Engineer: The target is a minor capsid protein from Amycolatopsis, possibly just one domain: MADDFDAALDAFDDAIRAGLVRGVQEVTEDLKRESQNLVPYDQGDLSRSAKTSMDTSGPTVQGAVSYDTAYAVRQHEETTWRHQDGRTAKYLATPLRANSGRYQEHIAQAIQTETE

The starting nanobody, numbered sequentially: QVQLVESGGGSVQAGGSLRLSCVASGDTSGFIFVGWFRQAPGKEREGVAALKIKSGSAYYADSVKGRFTVSLDNAKNTVYLQMNSLKPEDTALYYCAAVDALGALRRGASELDYWGQGTQVTVSA

How does it sit?

Analyst: Mostly against target helices. Its framework and CDR2 meet target D3, D4, F5 and A8, while CDR1 and CDR3 gather around target F12 and Q112. Every structure and outcome here is computed, not measured.

Engineer: The first round tries F33->Y in CDR1 and Y59->F in CDR2. F33 touches target L9 and F12; Y59 touches target D4 and A8.

Analyst: Predicted affinity is about unchanged, so the start remains the working design. Y33 keeps both contacts, and F59 lies against target F5, A8 and L9. Both rings survive, which may explain the tie.

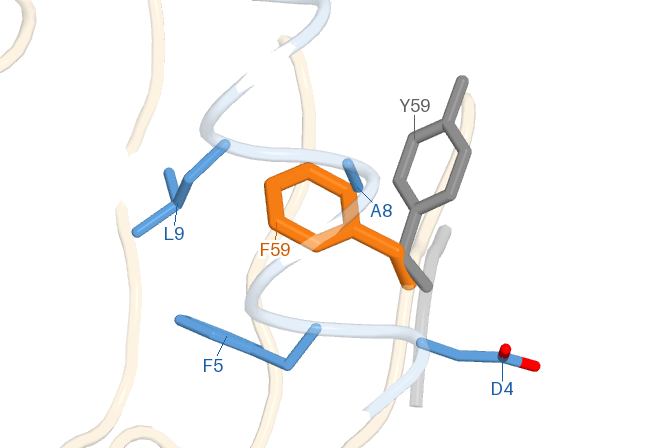
Y59->F near target D4, F5, A8 and L9, with the old side chain gray, the new orange and the target blue. Only one of the repeated predictions is pictured each time, with dashes for its possible hydrogen bonds; a bond that most other predictions lack is treated as absent in the text.

Engineer: What about F33->L alone, from that spot against target L9 and F12?

Analyst: It is predicted to bind more tightly and becomes the working design. L33 touches only target F12. A smaller hydrophobic side chain may fit better beside that ring.

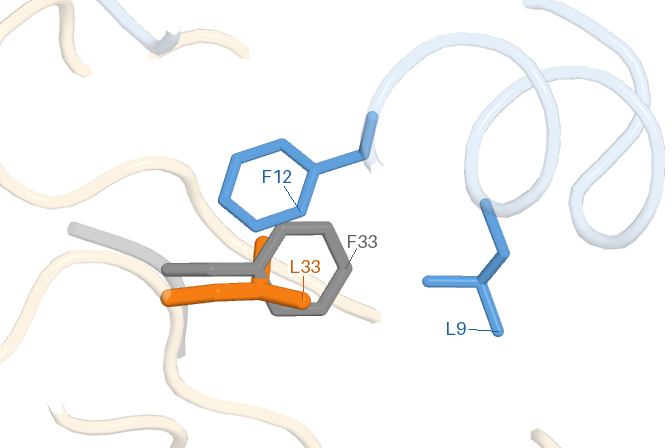
F33->L beside target L9 and F12.

Engineer: Next come K54->R in CDR2 and V99->R, L102->R and L105->V in CDR3. K54 touches target E116, V99 has no stable partner, L102 grazes target Q104 and A108, and L105 contacts target Q104, I107, A108 and I111.

Analyst: Predicted affinity increases, and all four carry forward. R54, R99 and R102 form salt bridges with target E116, D13 and E105, respectively. R54 also hydrogen-bonds to target Q112, while V105 keeps target I107 and A108. Positive charge plausibly suits this acidic surface, though no substitution is isolated.

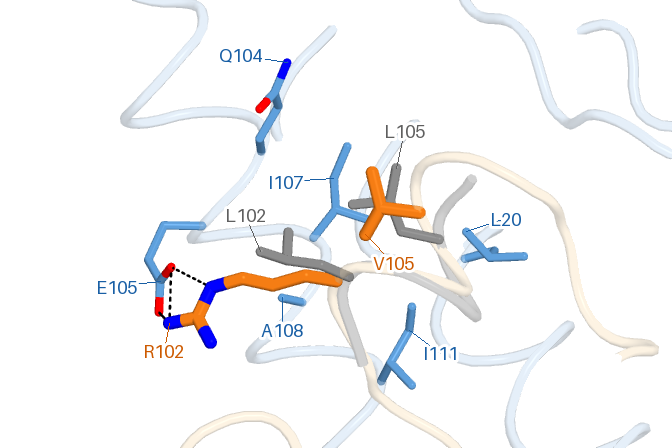
L105->V and L102->R near target Q104, E105, I107 and A108.

Engineer: And S29->G, S55->D, A109->R and S110->F? The backbone of S29 bonds to target Q112, A109 touches target I16, and S55 and S110 skim target E116 and D13.

Analyst: Predicted binding is weaker. G29 keeps the backbone bond and R109 pairs with target D10, but F110 finds no lasting partner. D55 puts negative charge near target E116, a possible cost.

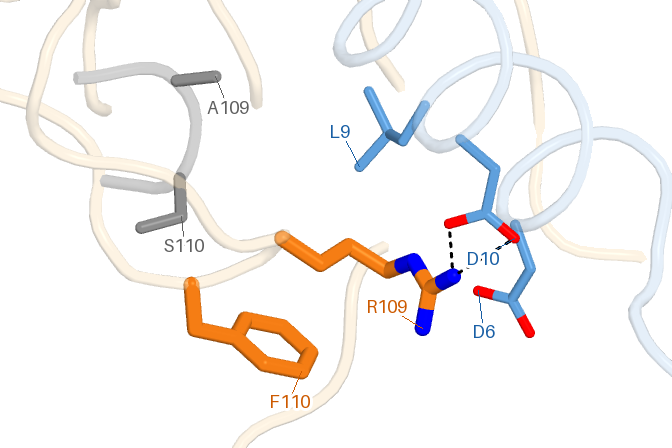
A109->R and S110->F near target D6, L9 and D10, with the old binder overlaid on the new pose.

Engineer: Suppose only S110->I, where serine brushes target D13?

Analyst: Predicted affinity holds about level, and serine stays. I110 makes no consistent contact, so its hydrophobic bulk apparently goes unused.

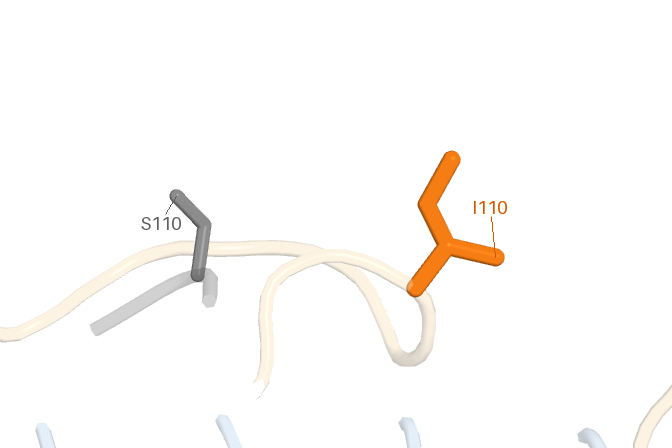
S110->I, with the old binder overlaid on the new pose and no target residue close enough to draw.

Engineer: Now G30->D, I32->E, L33->F and S110->G. I32 contacts target F12, I16 and Q112, and L33 contacts target F12. G30 and S110 only graze target Q112 and D13.

Analyst: These are predicted to destabilize the complex greatly. D30 and E32 hydrogen-bond to target Q112 and T115, and F33 regains target L9. But E32 loses target I16 and Q112, and charge against target F12 probably suits that greasy patch poorly.

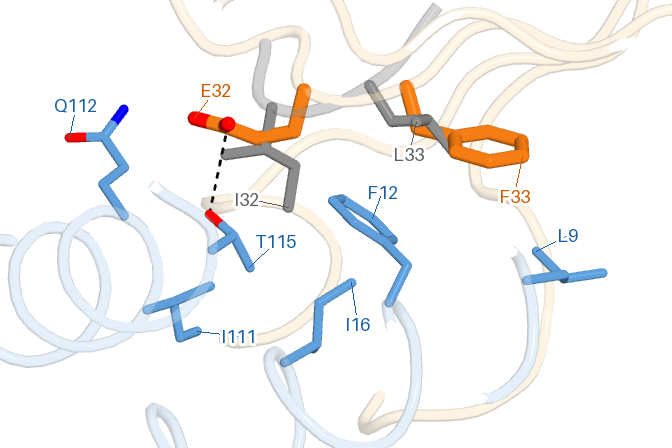
I32->E and L33->F near target L9, F12, I16, Q112 and T115.

Engineer: How about R54->Q with S55->D? R54 engages target Q112 and E116, and S55 skims the latter.

Analyst: The variant is predicted to bind more weakly. Q54 hydrogen-bonds to target E116, but the salt bridge and the grip on target Q112 go. D55 has no regular contact. Losing positive charge and adding negative charge may both hurt here.

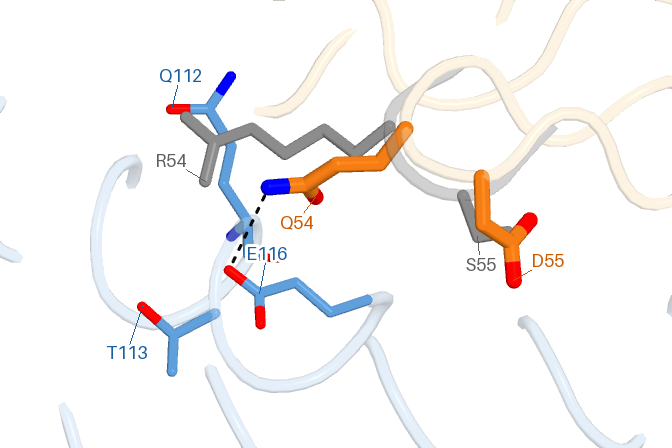
R54->Q and S55->D near target Q112, T113 and E116.

Engineer: Take G30->L, I32->V, R54->N and A101->L. A101 in CDR3 nestles against target A108, I111 and Q112. G30 grazes that glutamine, which I32 and R54 also touch, besides their other partners.

Analyst: Predicted affinity decreases sharply. The pose moves, L30 finds no partner, V32 keeps only target F12, and N54 scarcely reaches the target. L101 retains target A108 and I111. The loosened hold around target Q112 is a likely cause.

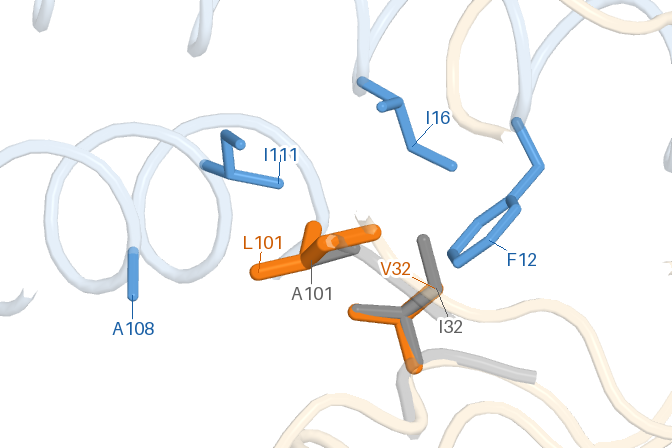
A101->L and I32->V near target F12, I16, A108 and I111, with the old binder overlaid on the new pose.

Engineer: What of G30->A, L33->D, A101->G and G108->D? L33 touches target F12 and A101 its three helix partners; the glycines brush target Q112 and L20.

Analyst: Predicted binding is much weaker. A30 changes little and binder D108 contacts nothing consistently. D33 sets a charge against target F12, while G101 merely grazes target I111. Both plausibly sacrifice hydrophobic packing.

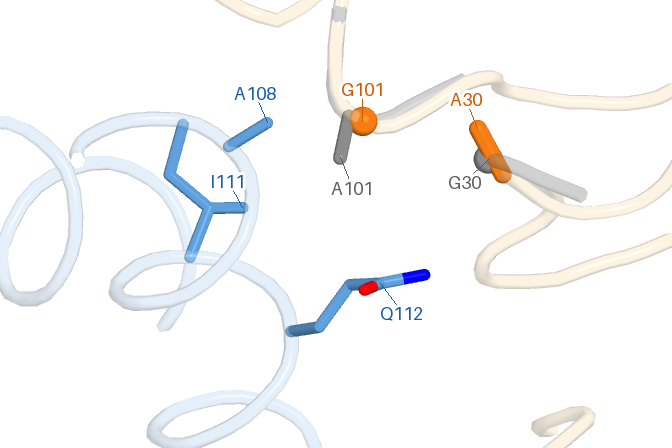
A101->G and G30->A near target A108, I111 and Q112.

Engineer: Then L33->F, R99->I, A104->I and R107->G. L33 touches target F12, R99 target D13 and I16, and A104 skims target I16, L20 and I111. R107 has no settled partner.

Analyst: Predicted affinity barely moves, so none is kept. I104 packs against all three of its neighbors, I99 against target F12, and F33 adds target L9. G107 skims target H76. Extra packing may offset the lost salt bridge to target D13.

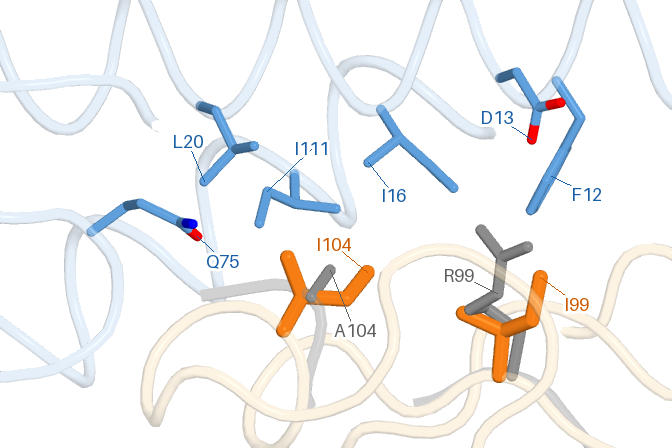
A104->I and R99->I near target F12, D13, I16, L20 and I111.

Engineer: And L33->I with A101->L, at target F12 and at target A108, I111 and Q112, respectively?

Analyst: The pair is predicted to bind far more weakly. Both keep their partners, so their contacts alone don't explain it. Binder S29 and I32 lose target Q112, perhaps through crowding by L101 or the branched shape of I33.

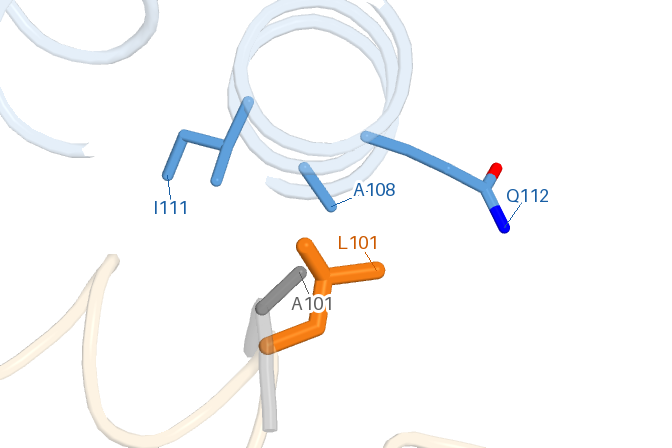
A101->L against target A108, I111 and Q112.

Engineer: Consider S29->L, A50->I, R54->Y and A101->I. A50 in CDR2 touches target F5, and the others all contact target Q112, with R54 also bridging to target E116.

Analyst: Predicted affinity decreases. In an altered pose, I50 adds target L9, but L29 loses contact, Y54 has no salt bridge, and I101 keeps only target I111. Added bulk may displace the binder.

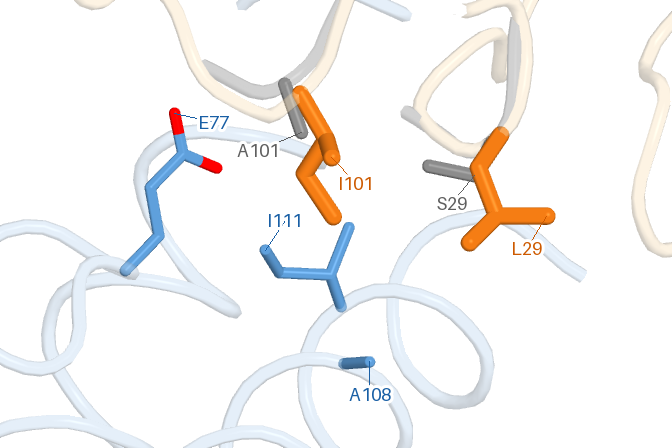
A101->I and S29->L near target E77, A108 and I111, with the old binder overlaid on the new pose.

Engineer: What does L33->P alone do, where leucine meets target F12?

Analyst: It is predicted to destabilize the complex severely. P33 hardly reaches that ring, the binder repositions, and R54 loses target E116. Proline's constrained backbone and missing amide hydrogen probably distort CDR1.

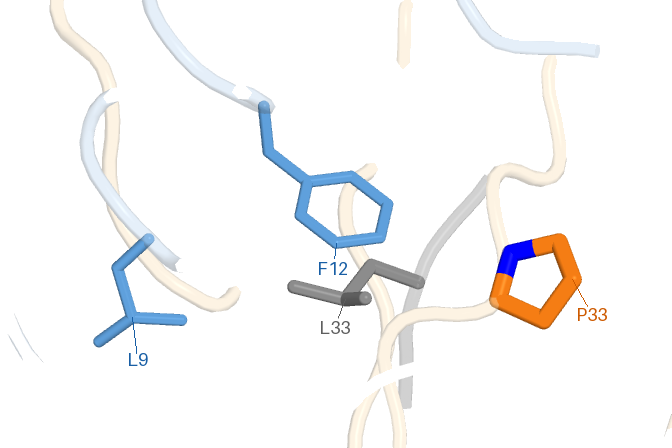
L33->P beside target L9 and F12.

Engineer: How about G30->S and E111->G? G30 grazes target Q112, and E111 in CDR3 has no stable contact.

Analyst: Predicted binding is stronger, making this the working design. Neither residue gains a contact, but binder R107 now bridges to target D10 and D14, and V105 moves onto target L20. Removing an acid or freeing the backbone may help CDR3 settle, though the substitutions aren't separated.

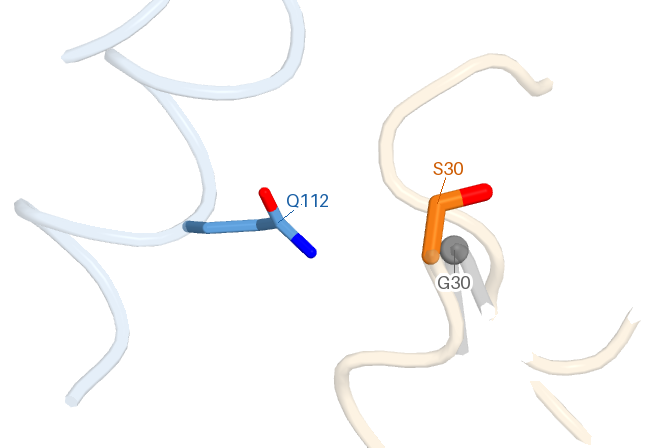
G30->S near target Q112.

Engineer: Now S30->G, R54->T, R107->L and G108->E. S30 skims target Q112, R54 holds target Q112 and E116, R107 pairs with target D10 and D14, and G108's backbone bonds to target D13.

Analyst: Predicted affinity falls. G30 still skims its neighbor, T54 only touches target E116, L107 lies against target T60, and E108 has no steady partner. The lost salt bridges and added acid are likely costs.

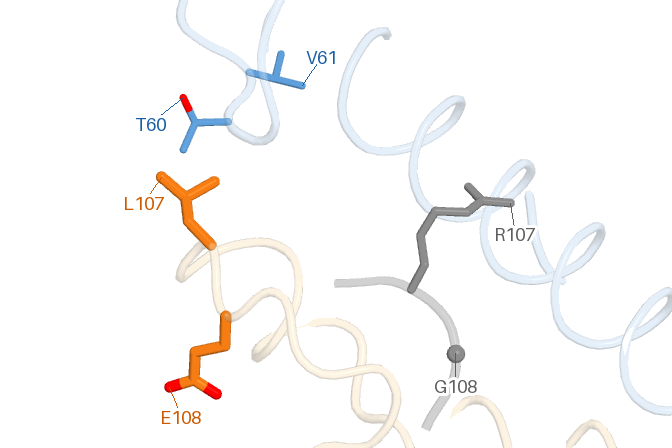
R107->L and G108->E near target T60 and V61, with the old binder overlaid on the new pose.

Engineer: Which design comes out best?

Analyst: The one carrying G30->S, F33->L, K54->R, V99->R, L102->R, L105->V and E111->G. It is predicted to bind much more tightly than the start, with a confidently modelled interface: QVQLVESGGGSVQAGGSLRLSCVASGDTSSFILVGWFRQAPGKEREGVAALKIRSGSAYYADSVKGRFTVSLDNAKNTVYLQMNSLKPEDTALYYCAARDARGAVRRGASGLDYWGQGTQVTVSA

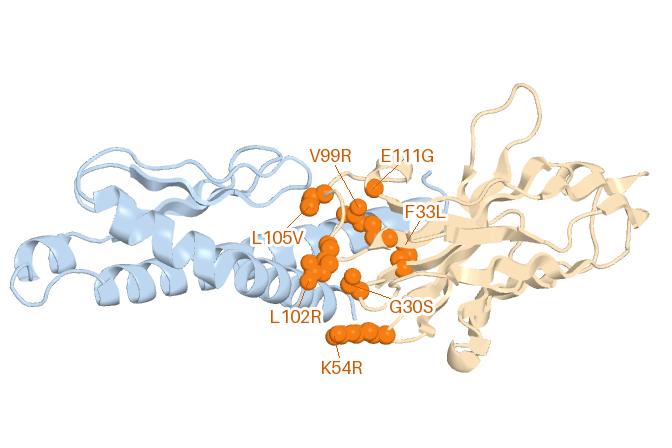
The whole final complex, target pale blue and binder pale orange, with side chains that differ from the start as orange spheres.

Engineer: So what does this target want?

Analyst: The predictions favor a hydrophobic center edged with positive charge. Binder I32 and L33 cover target F12, with leucine preferred over phenylalanine at 33. Small A101 fits against target A108, I111 and Q112, while V105 meets target L20. Arginines at binder 54, 102 and 107 pair with target E116, E105 and D10/D14, and R99 lies on target I16. Binder F37, A50, Y59, Y60, D62 and K65 hold the target's D3 to A8 stretch.

The predictions disfavor proline at binder 33. They also lean against acids near target F12 or its acidic rim, replacing R54 with a neutral residue, and resizing A101, though those changes always come with others.